# A nanobody against a YgjP-like metallopeptidase

Target, a YgjP-like metallopeptidase domain-containing protein from Eubacteriales: MLRARAKRELPARVAAYAAAMGVTPAGVRITSARTRFGSCNARNSLCFSCYLMANAQPAIDYVIVHELAHIRHKNHSAAFWAEVAKVFPDYRTRRAMLFMPALEKETM

Starting nanobody: QVQLVESGGGLVQAGGSLRLSCAASGSTSDIVIMGWYRQAPGKQRELVAAIVGNTRINYADSVKGRFTLSRDNAKNTVYLQMNSLKPEDTAVYYCNVLSVTQYWGQGTQVTVSS

Co-folded model of the target and the binder:
């Protein structure tokens, strides 16, 4: 199940990237959102859609780094993309790999 | 799978230097983070330094200016140059690699005598 896998795998992986990037998220939550893969609020709490887990690891990692970079920049300015590019110069390729699973749902 | 071989620890007097190395082998093409953590007796394991991607390095505040992390991508090896060592740097140092999963070395003891 994508939700169980996300809860098992994402928090530790986020913590590893956060340590390497020198940022500290206030928390990590897993949701079932279909409108976006991740978010970072004003208090630096991160959310990730469980549907992110249907993607290849390089794309999952891009979303993690994208949301962690929001701890430093709450916008999509050049400074934000510079933070992302310091980790993944190839972030455009990784972003292009993302897909939201068509619902067939986890249901079936 | 990734295998890690650590080396370079030991006993040194305060003010001295040591160089740790960690060579990764096996399925290394997916490595995204390499670095070092340390754990002193009675304390939690803490980040010392990590390199993410090819260029971004983060250091713990307690080691900035004294320790230098470097990576040889051809050898999948990361080095920690530790200068101006202090007794509080005494710990077991663990190589850490994030790939598809997270891998830890067995640890190497660094002891700094006063």
């Amino acid at each position: 199940m994508l939700r169980a896998r996300a809860k098992r795998e994402l928090p530790a992986r986020v913590a590893a990237y956060a340590a390497a990037m020198g940022v500290t998220p206030a928390g990590v939550r897993i949701t079932s959102a279909r409108t976006r893969f991740g978010s970072c609020n004003a208090r630096n709490s991160l959310c990730f859609s469980c549907y992110l887990m249907a993607n290849a690891q390089p794309a999952i990692d891009y979303v993690i780094v994208h949301e962690l970079a929001h701890i430093r920049h709450k916008n999509h300015s050049a400074a934000f993309w510079a933070e992302v590019a310091k980790v993944f110069p190839d972030y455009r390729t990784r972003r292009a790999m993302l897909f939201m699973p068509a619902l067939e749902k986890e249901t079936m | 799978q990734v295998q890690l071989v650590e080396s370079g620890g030991g006993l040194v007097q305060a003010g001295g230097s040591l160089r740790l190395s960690c060579a990764a082998s096996g399925s290394t093409s997916d490595i995204v983070i390499m670095g070092w953590y340390r754990q002193a007796p009675g304390k939690q394991r803490e980040l010392v330094a990590a390199i993410v991607g090819n260029t971004r390095i983060n250091y713990a505040d307690s080691v900035k200016g004294r320790f230098t992390l470097s990576r040889d991508n051809a050898k999948n090896t990361v080095y920690l140059q530790m200068n101006s060592l202090k007794p509080e740097d005494t710990a077991v140092y663990y190589c850490n690699v994030l790939s598809v999963t997270q891998y830890w070395g067995q640890g190497t003891q660094v002891t700094v005598s006063s």

The site is mostly helical. One stretch of the target presents Arg13, Ala16, Tyr17, Ala19, Ala20 and Met21, followed by Gly22 in a loop. Another presents Lys86 and Val87, leading into a loop with Phe88 and Pro89. Gln57 and Asp61 also border the site. The nanobody's CDR1 and CDR3 meet the first stretch, while CDR2 spans both. Numbering is sequential along each chain, with no antibody scheme applied.

All structures and binding effects here are computed, not measured. Each mutant is built on the best design so far, called the parent, and compared with it.

## CDR2 and the surface around Lys86

The Arg56Gln mutant should bind the target more avidly than the parent. Arg56 forms a salt bridge with target Glu83 and a hydrogen bond to the Met21 backbone, but it also brings positive charge close to target Arg72 and Lys86. Glutamine gives up these polar interactions and still rests against Lys86. Relief from repulsion probably outweighs the lost bonds. This mutant becomes the parent.

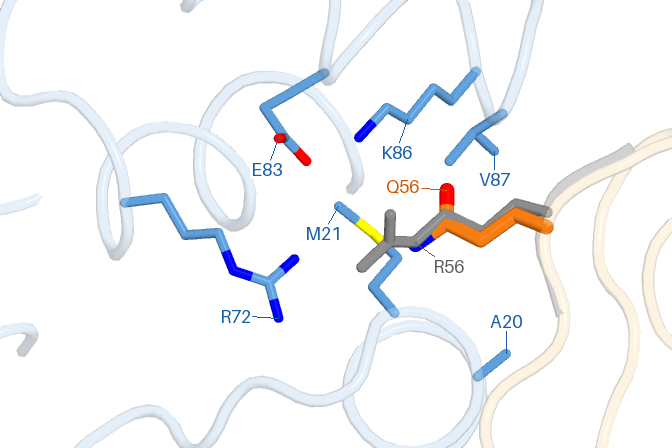
Arg56Gln near target Met21, Arg72, Glu83 and Lys86, with the old side chain gray, the new one orange and target residues blue. The close-ups each come from a single predicted structure, whose polar contacts are dashed; some don't hold up in repeat predictions, and the text doesn't count them.

With Thr55Ser, the binder likely ranks alongside the parent. Thr55 only grazes target Lys86 in this background, and serine makes no lasting contact. The methyl group that distinguishes threonine seems to contribute little, and the parent is unchanged.

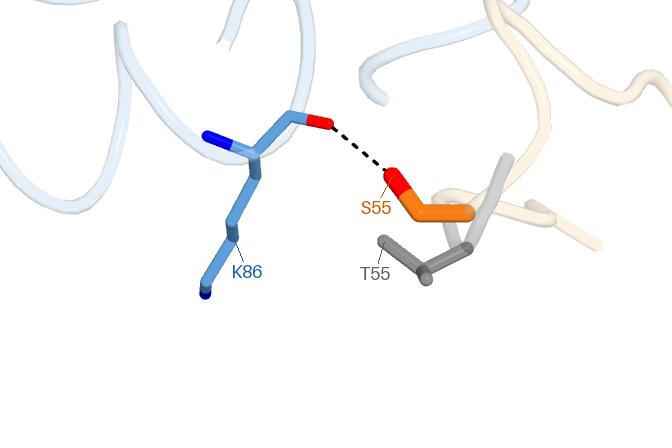
Thr55Ser with target Lys86.

Judged against the parent, Asn54Pro confers improved predicted binding. Asn54 has no consistent partner, whereas proline lies against target Pro89. Its ring supplies nonpolar surface and restricts the backbone, so it may both add packing and steady the loop. Pro54 is carried forward.

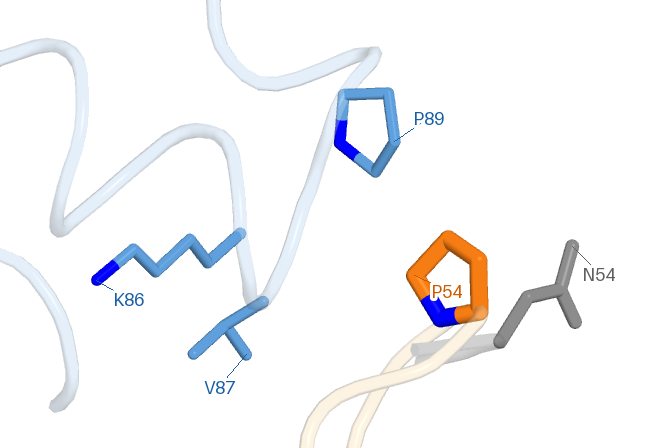
Asn54Pro beside target Lys86, Val87 and Pro89.

Of the parent and the Gly53Leu mutant, the better binder is predicted to be the parent, by a wide margin. Gly53 brushes target Lys86 and Val87, and leucine brushes only Val87. The larger changes lie elsewhere: binder Val32, Val52 and Pro54 lose their packing with target Tyr17, Ala20 and Pro89, respectively. New contacts from binder Gln56 to Val87 and Leu98 to Ala16 evidently do not compensate. Glycine may allow a loop shape that leucine cannot adopt, and it stays.

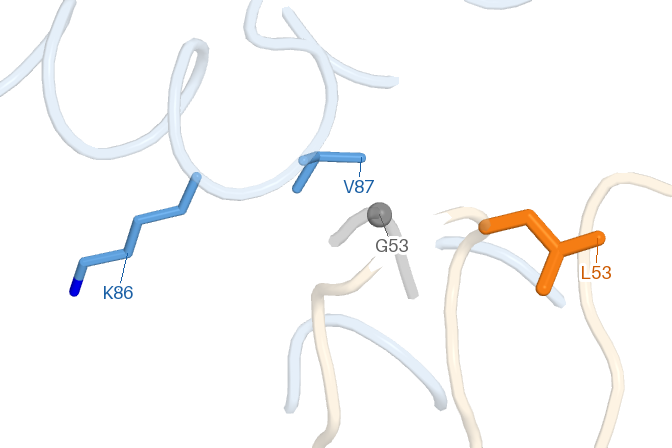
Gly53Leu next to target Lys86 and Val87.

The combination Val52Ala/Gln56Leu/Ser99Ala/Gln102Glu leaves the modelled hold on the target neither tighter nor looser. Val52 nestles against target Tyr17, Ala20 and Val87, while alanine makes only glancing contacts. Leu56 keeps the contact with target Lys86 and adds Met21. Binder position 99 retains its backbone hydrogen bond to target Arg13, and position 102 stays marginal. A loss at 52 could be offset at 56, but the combination cannot establish that. The parent stands.

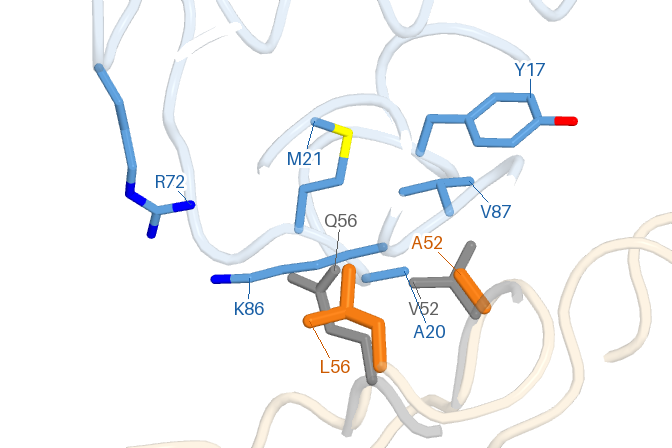
Gln56Leu and Val52Ala among target Tyr17, Ala20, Met21, Lys86 and Val87.

## CDR3 and the helix bearing Arg13

The Val100Leu mutant should bind about as well as the parent. Both residues hydrogen-bond to target Arg13 through their backbone, and the longer leucine also reaches target Gln57. That extra contact brings no evident advantage by itself, so the replacement is not adopted here.

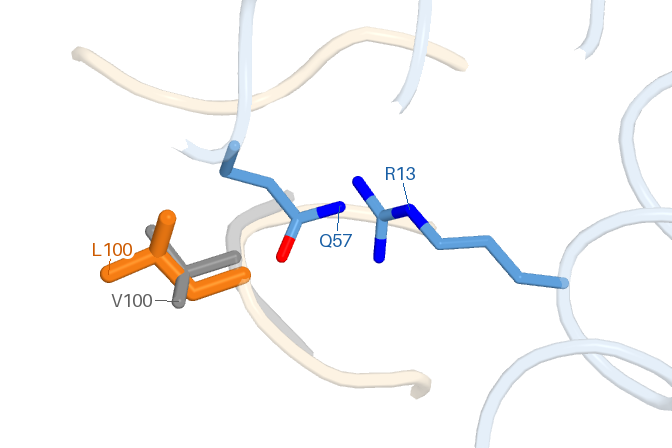
Val100Leu with target Arg13 and Gln57.

With Thr101Lys, the binder is expected to rank level with the parent, which is retained. Either residue only skims target Arg13. Placing lysine near arginine might seem costly, but a flexible side chain at the edge of an interface can probably turn its charge toward solvent.

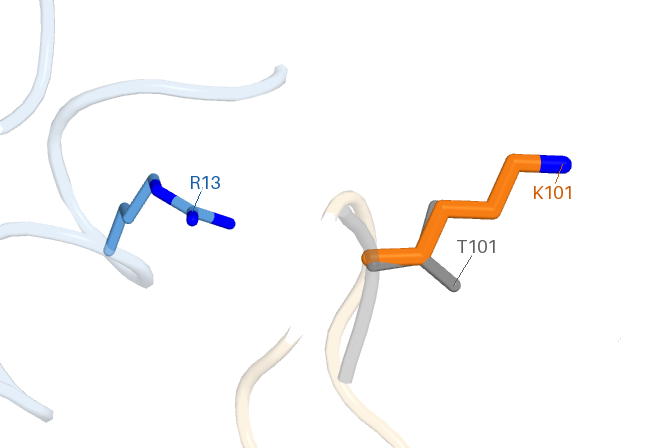
Thr101Lys near target Arg13.

Relative to the parent, Ser99Ala brings no appreciable change in predicted binding. The hydrogen bond to target Arg13 comes from the binder's main chain, so it survives removal of the hydroxyl. Knowing which atoms make a bond helps in judging whether a side chain matters. The parent keeps serine.

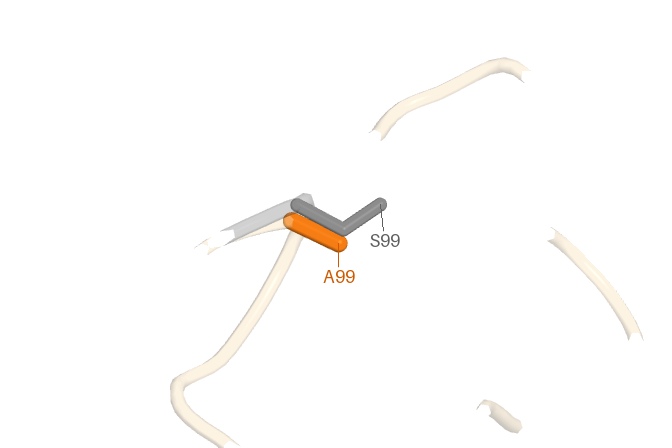
Ser99Ala, with no target residue close enough to be drawn.

Between the parent and the Asn58Ala mutant, the predictions favor the parent. Asn58, in CDR2, meets the same target helix farther along, hydrogen-bonding to the Ala19 backbone and leaning on Ala20. Alanine preserves the Ala20 contact but has no amide to make the bond, which probably explains the decline. Asn58 is kept.

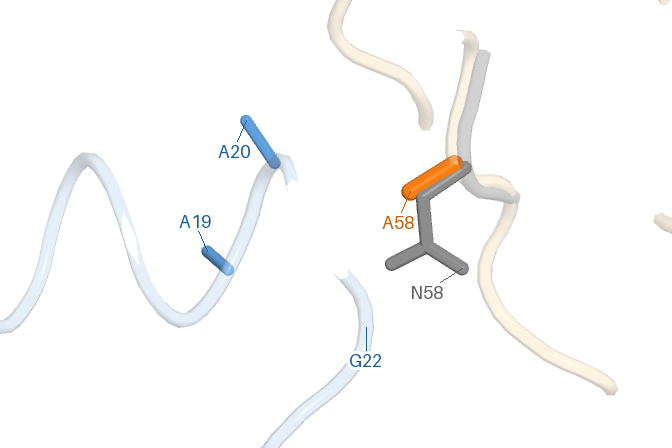
Asn58Ala beside target Ala19, Ala20 and Gly22.

The replacement Gln102Trp makes the computed hold on the target much looser, and it is discarded. Gln102 scarcely reaches target Ala16, whereas tryptophan presses against it, and binder Gln56 gains a hydrogen bond to the target's Met21 backbone. These contacts do not explain the result. The bulky ring may be hard to accommodate, but added contact is clearly no guarantee of a better prediction.

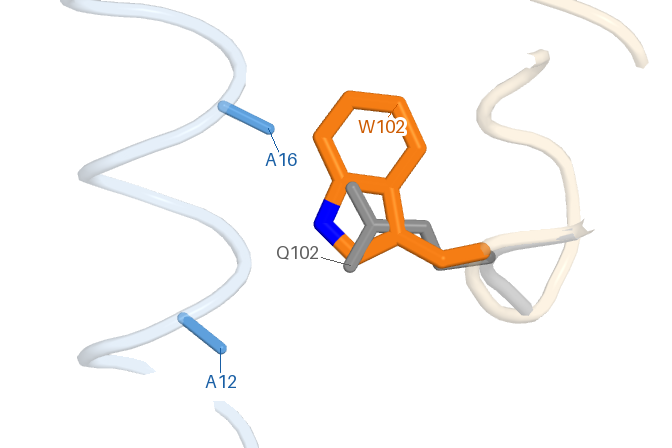
Gln102Trp near target Ala12 and Ala16.

## The CDR2 turn and its neighbors

The Val52Ala/Thr55Ser/Val100Leu/Thr101Lys mutant should bind more avidly than the parent. Ala52 keeps target Val87 but releases Tyr17 and Ala20. Where Thr55 now has no steady partner, Ser55 hydrogen-bonds to the target's Lys86 backbone through both its main chain and its side chain. Binder Gln56 gains a bond to the target's Ala20 backbone and settles against Met21 and Val87. Leu100 adds target Gln57, and Lys101 remains peripheral.

Each replacement has already appeared in a mutant with unchanged predicted binding, so none can take the credit alone. Perhaps smaller residues at 52 and 55 together let CDR2 sit closer. This mutant becomes the parent.

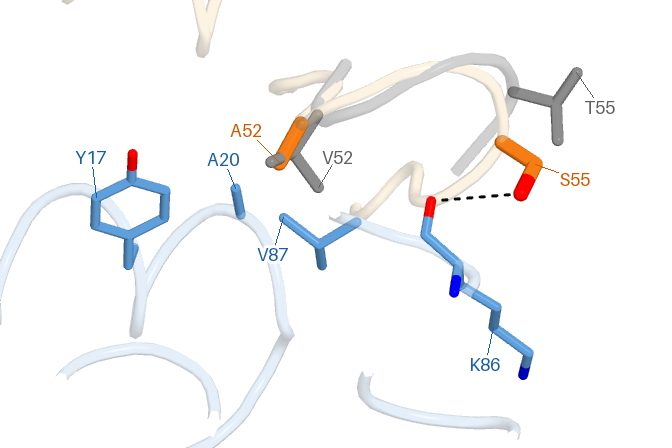
Val52Ala and Thr55Ser with target Tyr17, Ala20, Lys86 and Val87.

With Gly53Leu in this new background, the binder likely ranks below the parent. Leucine again only grazes target Val87, while binder Ile33, Ala52 and Pro54 lose their packing with target Ala20, Val87 and Pro89, respectively. The Pro89 contact disappears in both backgrounds, which supports the idea that glycine positions its neighbors. Gly53 remains.

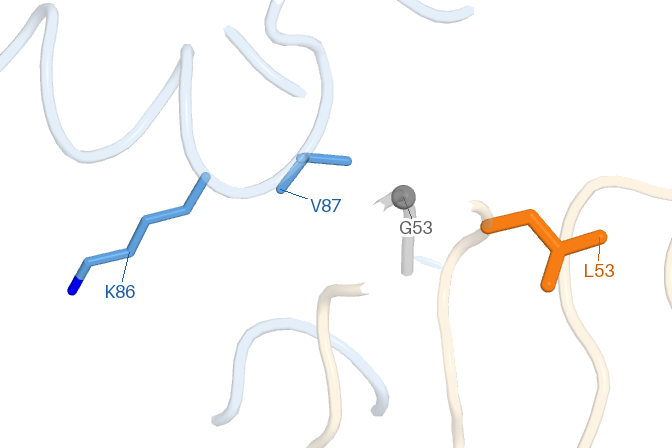
Gly53Leu in the Ala52/Ser55 background, beside target Lys86 and Val87.

Compared with the parent, Gly53Phe/Pro54Lys/Ser99Thr/Leu100Asn confers greatly diminished predicted binding and is set aside. Phe53 takes over the contact with target Pro89, while Lys54 sits at the fringe of the like-charged target Lys86. Binder Ala52 loses Val87, and Gln56 loses its Ala20 bond and Met21 packing. In CDR3, the backbone bonds to target Arg13 persist, though Asn100 no longer reaches Gln57. A distorted CDR2 is a plausible cause, but no single replacement can be blamed.

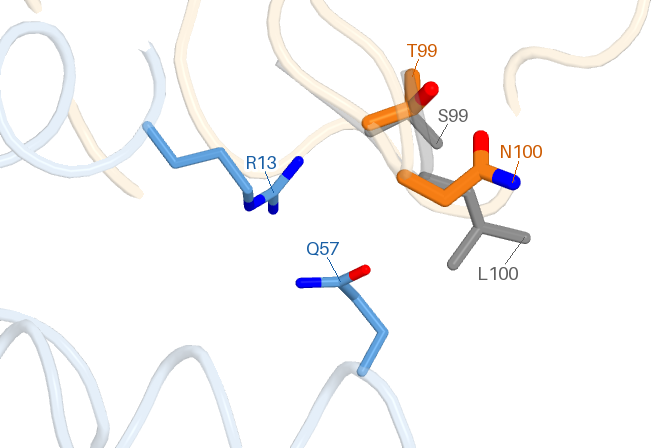
Leu100Asn and Ser99Thr with target Arg13 and Gln57.

Of the parent and the Gln56Met mutant, neither is the better binder in the model, so glutamine stays. Methionine gives up the hydrogen bond to the target's Ala20 backbone, keeps Met21, Lys86 and Val87, and adds packing with Glu83 and a main-chain bond to Lys86. The position seems to accept a flexible, uncharged side chain, whether polar or nonpolar.

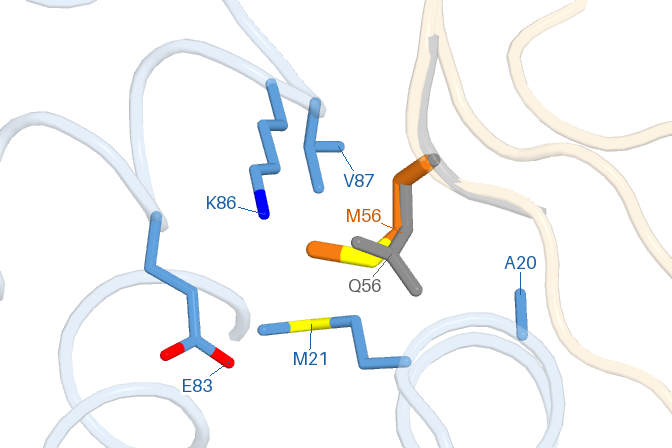
Gln56Met among target Ala20, Met21, Glu83, Lys86 and Val87.

## The surfaces around Ala20 and Pro89

The combination Ile33Leu/Gly53Asn/Ile57Met/Ser99Lys makes the predicted hold on the target far looser and is not kept. Leu33 covers target Ala16, Tyr17 and Ala20 as isoleucine does, binder position 57 stays marginal, and position 99 keeps its backbone bond. Asn53 even adds hydrogen bonds to the target backbone at Lys86 and Val87. However, binder Val32, Ala52 and Pro54 part from target Tyr17, Val87 and Pro89, respectively. This resembles the other mutants lacking Gly53, although the accompanying replacements may contribute, including a lysine near target Arg13.

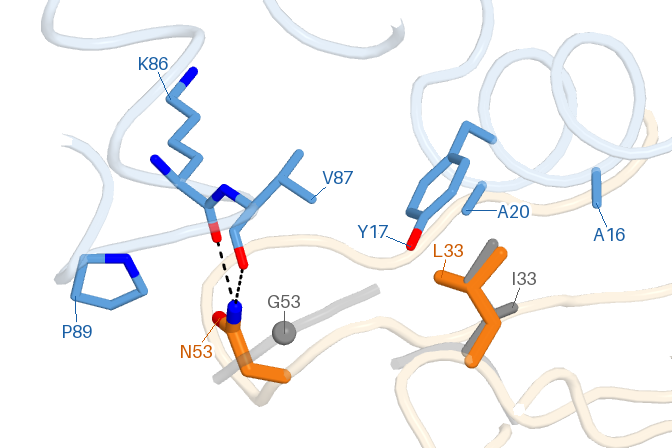
Ile33Leu and Gly53Asn with target Ala16, Tyr17, Ala20, Lys86, Val87 and Pro89.

The Ile33Phe mutant should bind less avidly than the parent. Phenylalanine keeps target Ala16 and Ala20 but loses Tyr17. Binder Ala52 shifts from Val87 to Tyr17, Gln56 gains packing with target Ala20, and Ser55 loses its main-chain bond to target Lys86. The larger ring appears to change how CDR2 is seated, and Ile33 is retained.

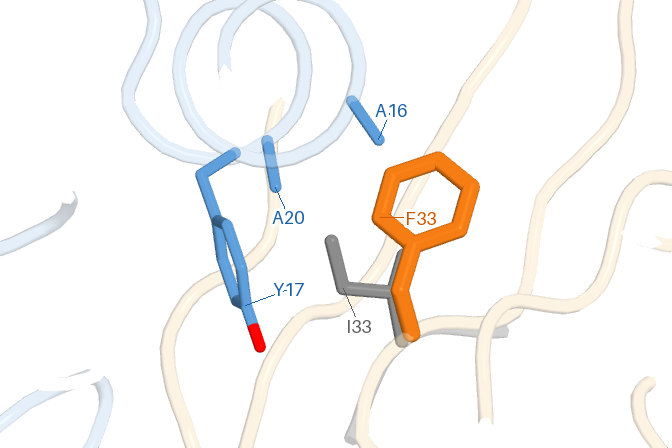
Ile33Phe against target Ala16, Tyr17 and Ala20.

With Pro54Met, the binder likely ranks alongside the parent. Methionine also lies against target Pro89 and adds a main-chain hydrogen bond to Val87, while binder Ala52 loses its packing with Val87. Since a flexible residue serves about as well, nonpolar contact with Pro89 may matter more than proline's rigidity. The parent keeps Pro54.

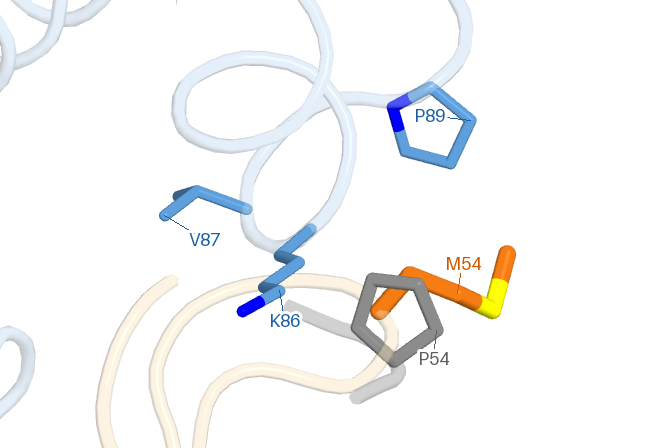
Pro54Met beside target Lys86, Val87 and Pro89.

Judged against the parent, Ala50Phe confers diminished predicted binding and is not adopted. Both side chains rest on target Ala20, so the contacts offer no clear explanation. Alanine already reaches the helix, and a phenyl ring may crowd the space without finding a new partner.

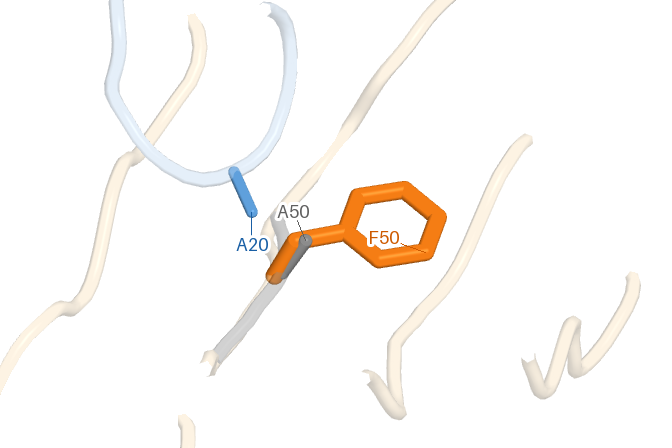
Ala50Phe facing target Ala20.

## What the target asks of a binder

The best design carries Val52Ala/Asn54Pro/Thr55Ser/Arg56Gln/Val100Leu/Thr101Lys. It is predicted to bind far better than the starting nanobody, and its interface is modelled with confidence.

Its sequence is: QVQLVESGGGLVQAGGSLRLSCAASGSTSDIVIMGWYRQAPGKQRELVAAIAGPSQINYADSVKGRFTLSRDNAKNTVYLQMNSLKPEDTAVYYCNVLSLKQYWGQGTQVTVSS

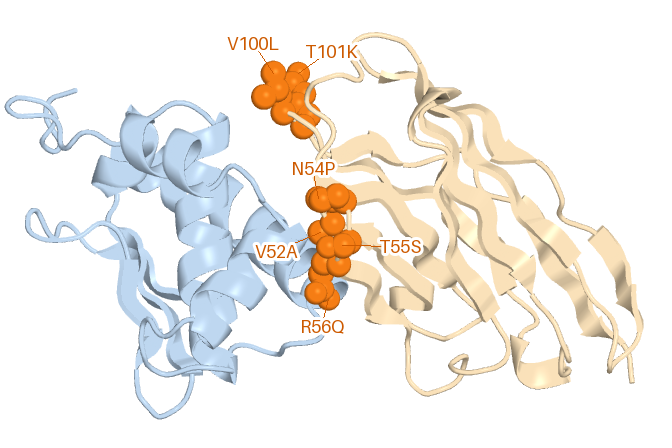
The final complex, with the target pale blue, the binder pale orange and the side chains that differ from the start shown as orange spheres.

The predictions favor a binder that covers the target's Ala16, Tyr17, Ala19 and Ala20 with small or medium aliphatic side chains, here Val32, Ile33, Leu47, Ala50 and Leu98. Beside this patch, the binder's Asn58 supplies an apparently valuable hydrogen bond to the Ala19 backbone. CDR3 holds target Arg13 through main-chain bonds at positions 99 and 100, which leaves some freedom in those side chains.

In CDR2, the predictions favor glycine at 53, a nonpolar residue such as proline or methionine at 54 to meet target Pro89, and an uncharged one such as glutamine or methionine at 56 between target Met21 and Lys86. Ala52 and Ser55, which meet target Val87 and the Lys86 backbone, are supported only as part of a combination with Leu100 and Lys101.

The choices to avoid, on these predictions, are arginine at binder position 56, loss of the Asn58 amide, bulky aromatics at 33, 50 or 102, and replacement of Gly53, even when the new residue makes contacts of its own.